# Antibody substitutions at the surface of RraB

The target is the ribonuclease E inhibitor RraB from Betaproteobacteria.

Target sequence: MQDTWPSDADGDVFRRLASDDFDFSMSHSIDFNVDFDSWPPSPDLVTVLKNQYPKLRVFEPRDGYRGYIQFVVDAKLTYELVMFVQSEVSALVRSYGGICESWGVMNK

Starting antibody Fv, with heavy (H:) and light (L:) chains each numbered sequentially: VH: QVQLQQPGAELVKPGASVKLSCKASGYTFTSHNIHWVKQRPGHGLEWIGEIFPARGRTNYNEKIQKKATLTADKSSSTAFMQLSSLTSEDSAVYYCAREDDKGIMDVWGAGTTVTVSS VL: DILLTQSPAILSVSPGERVSFSCRASQSVSNSVHWYQQRTNGSPRLLIKYASTLASGIPSRFSGSGSGTDFTLSINSVESEDIANYYCQQDLYSTITFGSGTKLEIK

All structures and effects on binding below come from prediction, so they are presumably sensible estimates, but none has been measured.

## 1. L:S32T + L:L92N + L:Y93R

The mutant L:S32T + L:L92N + L:Y93R underperforms in silico against the starting design, which remains our reference, the best design so far. In the reference, L:Leu92 of CDR-L3 packs against target Val46 and Val58 and forms a backbone hydrogen bond with Val58. L:Tyr93 lies against target Val58 and Glu60, while L:Ser32 of CDR-L1 grazes target Lys50.

The mutant has no reliable predicted pose, so its contacts are unknown. Polar side chains may suit the valines poorly, but the three substitutions cannot be judged separately.

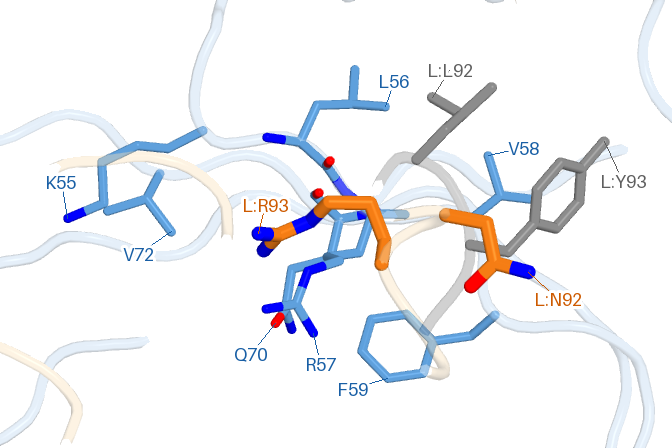
L:Y93R and L:L92N are overlaid on the reference pose near target Arg57, Val58 and Phe59, with old side chains gray, new ones orange and target residues blue. Each close-up shows one of several predicted models, with close polar atoms joined by dashes; only those that persist from model to model count as bonds in the text.

## 2. H:F52V + L:S32P + L:L92F

Predicted binding is weaker with H:F52V + L:S32P + L:L92F, and the reference stands. Valine shortens H:Phe52, a CDR-H2 residue that rests on target Met106. Proline restricts the CDR-L1 backbone, and phenylalanine puts a rigid ring where L:Leu92 meets the target valines. Any of these could disturb the fit, and the model offers no dependable pose to tell us which.

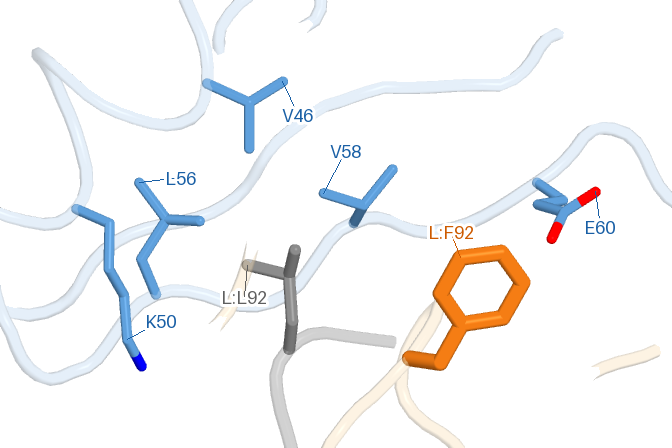
L:L92F is superimposed on the reference pose beside target Val46, Lys50 and Val58.

## 3. H:S31E

H:S31E leaves predicted affinity about the same and is not kept. H:Ser31 in CDR-H1 only brushes target Lys108. Glutamate could in principle pair with that lysine, but it makes no persistent target contact. An opposite charge nearby does not guarantee a salt bridge.

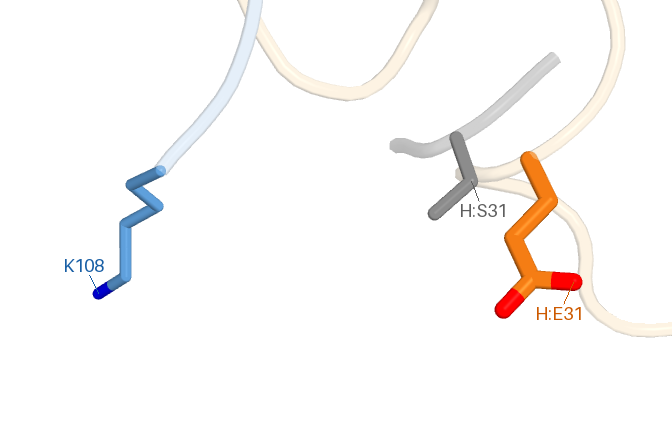
H:S31E is shown with target Lys108.

## 4. L:T95A

The substitution L:T95A is essentially neutral in silico, so the reference is unchanged. L:Thr95 in CDR-L3 has only a glancing contact with target Arg62, and alanine has no steady contact at all. The threonine side chain apparently contributes little.

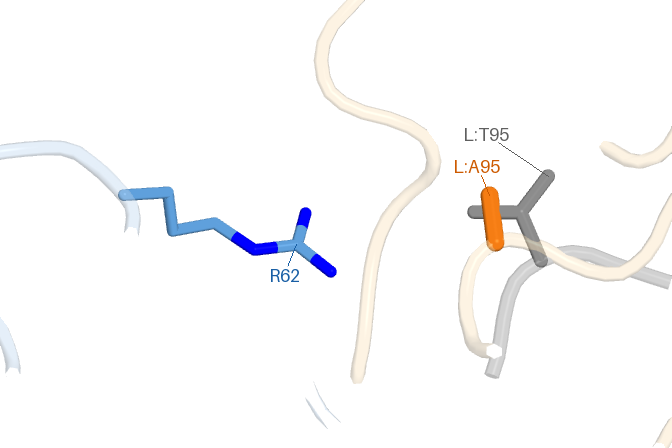
L:T95A is shown with target Arg62.

## 5. L:L92A

L:L92A is predicted to destabilize the complex and is discarded. Here position 92 changes alone, and that is enough to leave the pose uncertain. Alanine can still form backbone hydrogen bonds, but it lacks leucine's reach toward target Val46 and Val58. We infer that this hydrophobic packing helps hold CDR-L3 against the target strand.

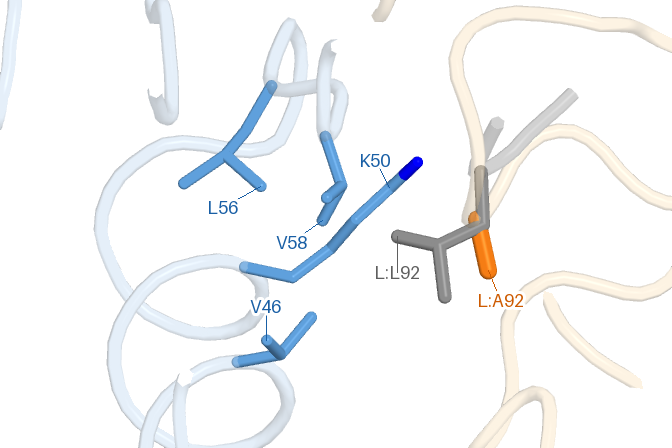
L:L92A is shown among target Val46, Lys50, Leu56 and Val58.

## 6. H:R55S + H:R57K + L:T95Y

The combination H:R55S + H:R57K + L:T95Y outperforms the reference in silico and replaces it. In CDR-H2, H:Ser55 packs on target Met106 as the arginine did. H:Lys57 preserves its predecessor's salt bridge to target Asp31, although it lacks the Met106 contact in this model.

L:Tyr95 lightly touches target Glu60 in place of Arg62, and elsewhere L:Ser30 gains a hydrogen bond to target Thr47. Removing two bulky arginines may let the antibody settle better, but this mutant alone cannot apportion the credit.

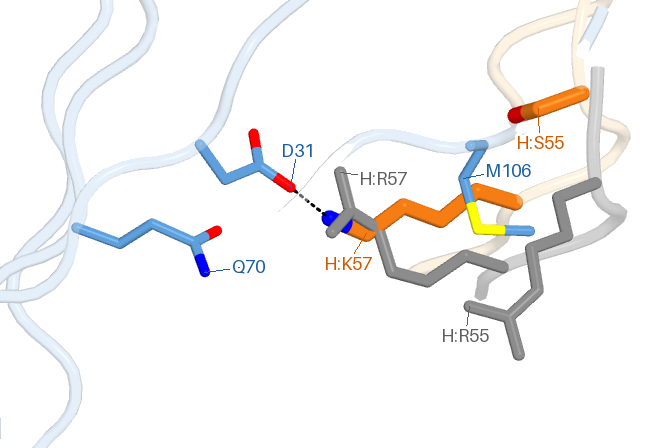
H:R55S and H:R57K are shown with target Asp31, Gln70 and Met106.

## 7. H:A54G

Predicted affinity increases with H:A54G, which becomes part of the reference. Alanine and glycine at this CDR-H2 position both just graze target Lys108, so the contacts do not explain the gain. Glycine permits backbone angles that alanine disfavors and might ease the loop's turn.

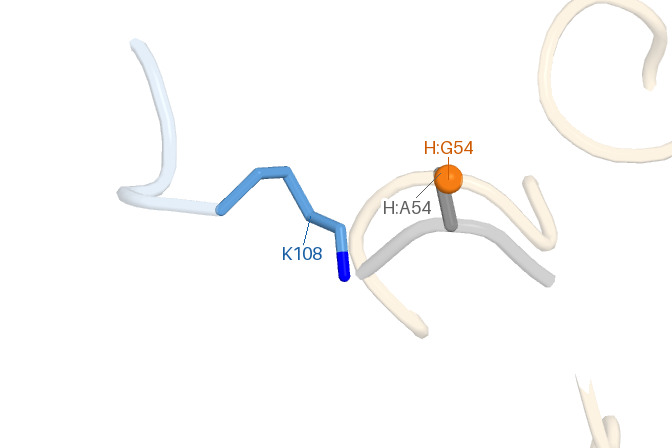
H:A54G is shown with target Lys108.

## 8. H:G54S + L:Y93L

With H:G54S + L:Y93L, predicted binding is much weaker, and neither substitution is retained. No trustworthy pose emerges. Serine takes away glycine's freedom near target Lys108, while leucine removes the aromatic ring that lies against target Val58 and Glu60. Either loss, or both, could be responsible.

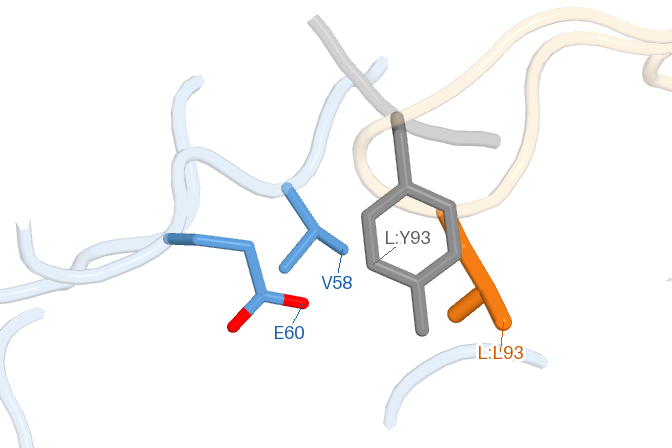
L:Y93L is shown beside target Val58 and Glu60.

## 9. H:F52H

H:F52H is predicted to stabilize the complex, and we carry it forward. In the current reference, H:Phe52 packs against target Ser29, a strand residue. Histidine forms a hydrogen bond with that serine instead. It keeps a flat ring while adding nitrogens that can donate or accept a hydrogen bond, which probably makes it a better partner for a polar neighbor.

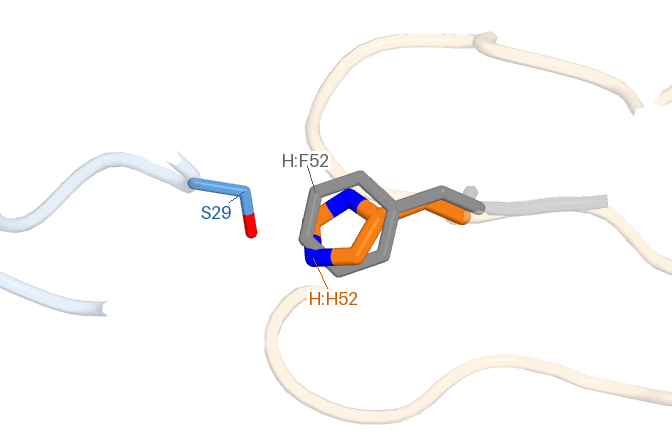
H:F52H is shown with target Ser29.

## 10. H:K57E

Predicted affinity decreases sharply with H:K57E, so lysine stays. By now H:Lys57 forms a salt bridge with target Asp31, hydrogen bonds to target Gln70 and packs on target Met106. Glutamate loses these interactions and places a negative charge next to Asp31, making repulsion a likely cause.

The effect reaches the light chain, where L:Tyr50 and L:Asp91 lose contacts with target Lys50. A local mismatch can apparently unsettle distant parts of an interface.

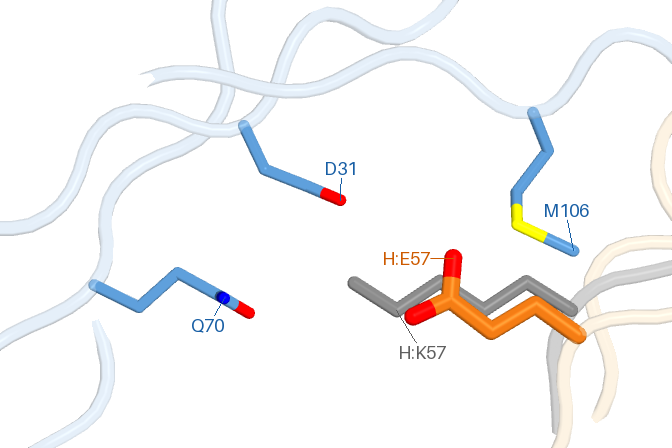
H:K57E is shown with target Asp31, Gln70 and Met106.

## 11. L:L92W + L:I96Q

The pair L:L92W + L:I96Q underperforms by a wide margin in silico and is dropped. The mutant's pose is unresolved, so we reason from the old contacts. Tryptophan may be too large for leucine's place against target Val46 and Val58. L:Ile96, also in CDR-L3, packs on target Arg57, and polar glutamine may support that long side chain less well. Their separate costs are unknown.

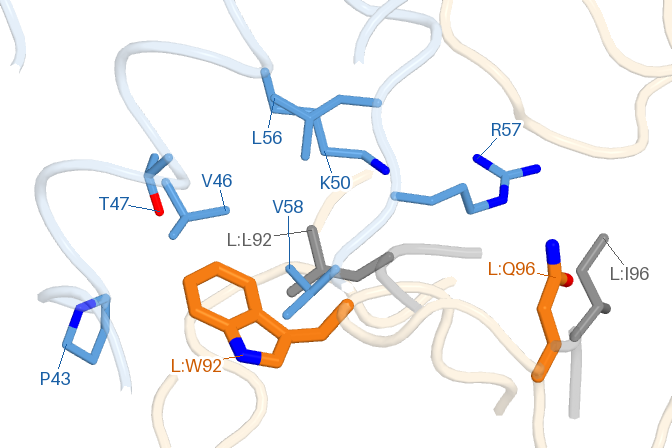
L:L92W and L:I96Q are shown near target Val46, Lys50, Arg57 and Val58.

## 12. H:E99Q

H:E99Q makes no appreciable difference to predicted binding, and the reference stays as it is. H:Glu99 in CDR-H3 formed a salt bridge with target Arg57 in the starting design, but now merely skims target Lys55. Glutamine makes light contact with both. The charge seems dispensable in this pose.

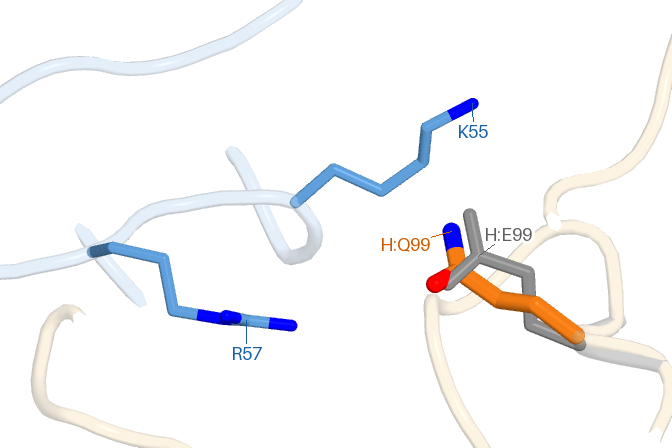
H:E99Q is shown with target Lys55 and Arg57.

## 13. H:K57R

The substitution H:K57R is predicted to destabilize the complex and is set aside. Arginine keeps the salt bridge to target Asp31 and the packing on Met106, but the hydrogen bond to Gln70 disappears. Added packing between H:His52 and target Ser29 does not make up the difference. Positive charge is evidently only part of the requirement, and lysine's compact tip may fit better between Asp31 and Gln70.

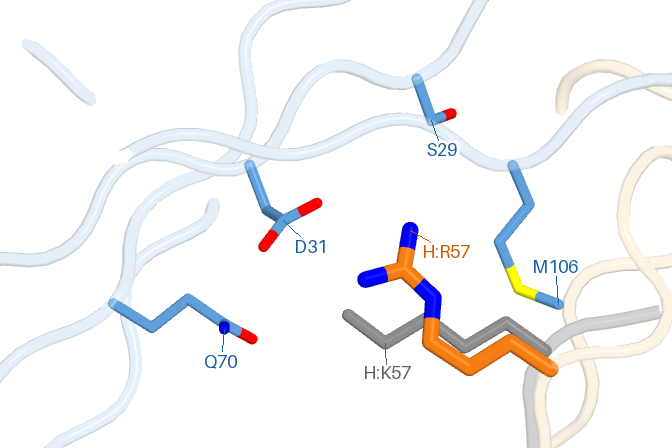
H:K57R is shown with target Ser29, Asp31, Gln70 and Met106.

## 14. H:E99Q + L:N31F

Predicted binding is stronger for H:E99Q + L:N31F, and this mutant becomes the reference. H:Gln99 again only brushes target Lys55 and Arg57. In CDR-L1, L:Asn31 scarcely reached target Asn51, whereas phenylalanine packs across Thr47, Lys50 and Asn51 on the target helix. L:Leu92 also gains packing on Lys50, while L:Tyr50 loses it.

Because H:E99Q alone was neutral in the same background, the phenylalanine probably supplies the gain. Even polar residues such as threonine and lysine offer nonpolar surface for a ring to cover.

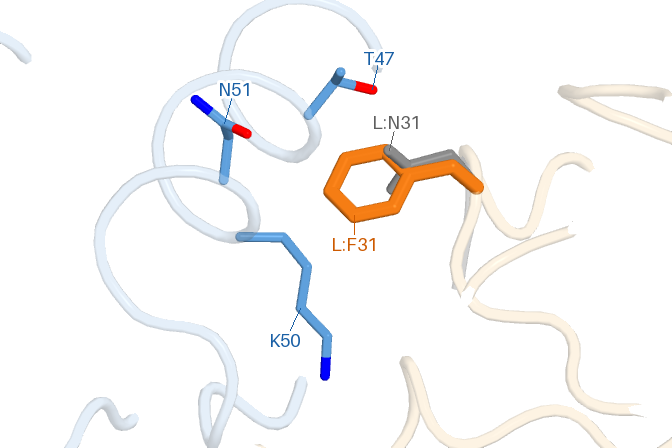
L:N31F is shown against target Thr47, Lys50 and Asn51.

## 15. H:E50Q + L:S32D

H:E50Q + L:S32D causes a large decrease in predicted affinity and is not adopted. H:Glu50 in CDR-H2 forms a salt bridge with target Arg57, which neutral glutamine cannot reproduce. Aspartate at L:32 might attract target Lys50, but it also sits near the acidic L:Asp91. With no credible pose, the lost salt bridge is a plausible but unproven cause.

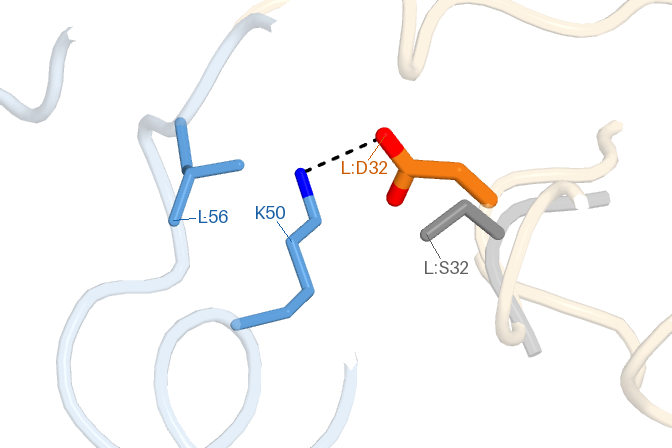
L:S32D is shown near target Lys50 and Leu56.

## 16. H:H35R

The mutant H:H35R underperforms in silico, so histidine remains. H:His35 in CDR-H1 sits at the edge of contact with target Arg57, and the substitution brings a second positive charge close to that residue. Target Arg57 loses its packing against L:Ile96, and its backbone hydrogen bond with L:Asp91 gives way to one with L:Tyr93. Repulsion and crowding probably disturb its seat between the chains.

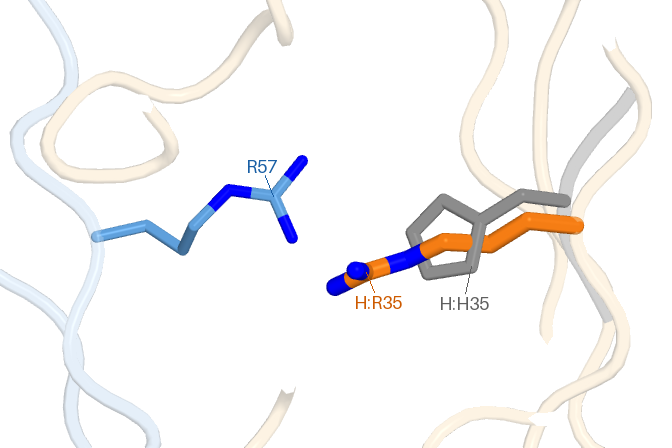
H:H35R is shown with target Arg57.

## 17. H:S55R + L:F31N

Predicted binding is far weaker with H:S55R + L:F31N, which restores two starting residues, and the reference is retained. H:Arg55 keeps the packing on target Met106, adds packing on Ser29 and forms a salt bridge with Asp31. L:Asn31 hydrogen bonds to target Asn51 but gives up the ring's broad contact with the helix.

New polar contacts therefore need not improve a design. The loss of phenylalanine packing fits the result of mutant 14, although the arginine may carry a cost of its own.

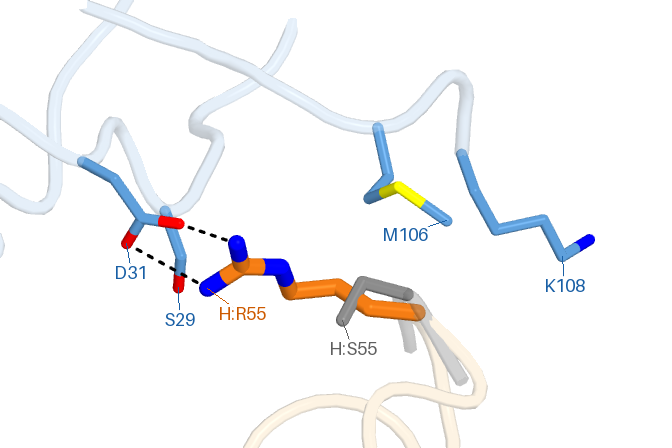
H:S55R is shown with target Ser29, Asp31, Met106 and Lys108.

## 18. H:E50L

H:E50L is predicted to destabilize the complex severely and is rejected. Leucine cannot replace the salt bridge to target Arg57, and the model no longer settles on a convincing pose. This single substitution isolates the importance of H:Glu50. Together with mutant 15, it suggests that the arginine needs a negatively charged partner here.

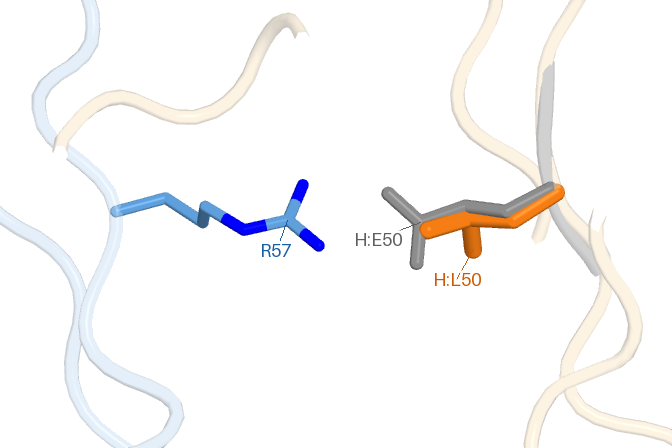
H:E50L is placed on the reference pose beside target Arg57.

## The resulting design and what RraB favors

The best design overall is mutant 14, which carries H:F52H + H:A54G + H:R55S + H:R57K + H:E99Q + L:N31F + L:T95Y. It far outperforms the starting antibody in silico, and its interface is predicted with confidence.

Final sequences: VH: QVQLQQPGAELVKPGASVKLSCKASGYTFTSHNIHWVKQRPGHGLEWIGEIHPGSGKTNYNEKIQKKATLTADKSSSTAFMQLSSLTSEDSAVYYCARQDDKGIMDVWGAGTTVTVSS VL: DILLTQSPAILSVSPGERVSFSCRASQSVSFSVHWYQQRTNGSPRLLIKYASTLASGIPSRFSGSGSGTDFTLSINSVESEDIANYYCQQDLYSYITFGSGTKLEIK

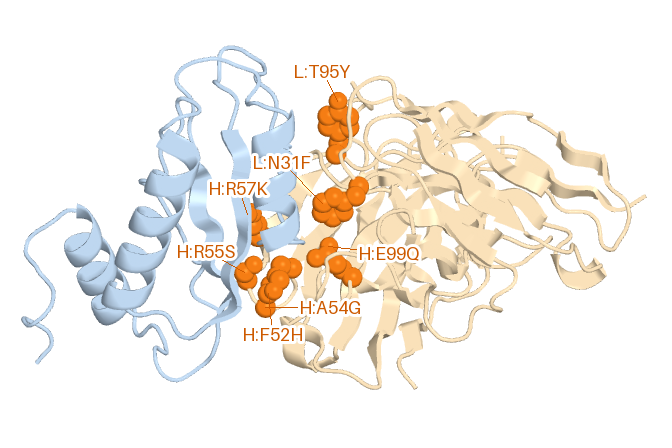
The final complex is shown with the target pale blue, the antibody pale orange and the side chains that differ from the start as orange spheres.

The predictions favor a firm hold on the target strand from Arg57 to Phe59. H:Glu50 supplies the negative charge for Arg57, and L:Ile96 packs against it. L:Leu92 and L:Ser94 pair their backbones with Val58, flanked by L:Tyr93. A medium-sized hydrophobic side chain appears best at L:92, since alanine underperforms, as does every combination containing asparagine, phenylalanine or tryptophan there.

On either side of this strand, the models prefer an aromatic ring at L:31 over the target helix, histidine at H:52 for target Ser29, and lysine at H:57 for target Asp31 and Gln70. Glycine is favored at H:54. Serine at H:55 and tyrosine at L:95, which hydrogen bonds to target Glu60 in the final model, belong to the best design but were never tested alone.

The predictions argue against neutralizing H:Glu50, shrinking L:Leu92, or placing a negative charge beside target Asp31 or a positive one beside target Arg57. Charge changes at the lightly contacting positions H:31 and H:99 are expected to achieve little on their own.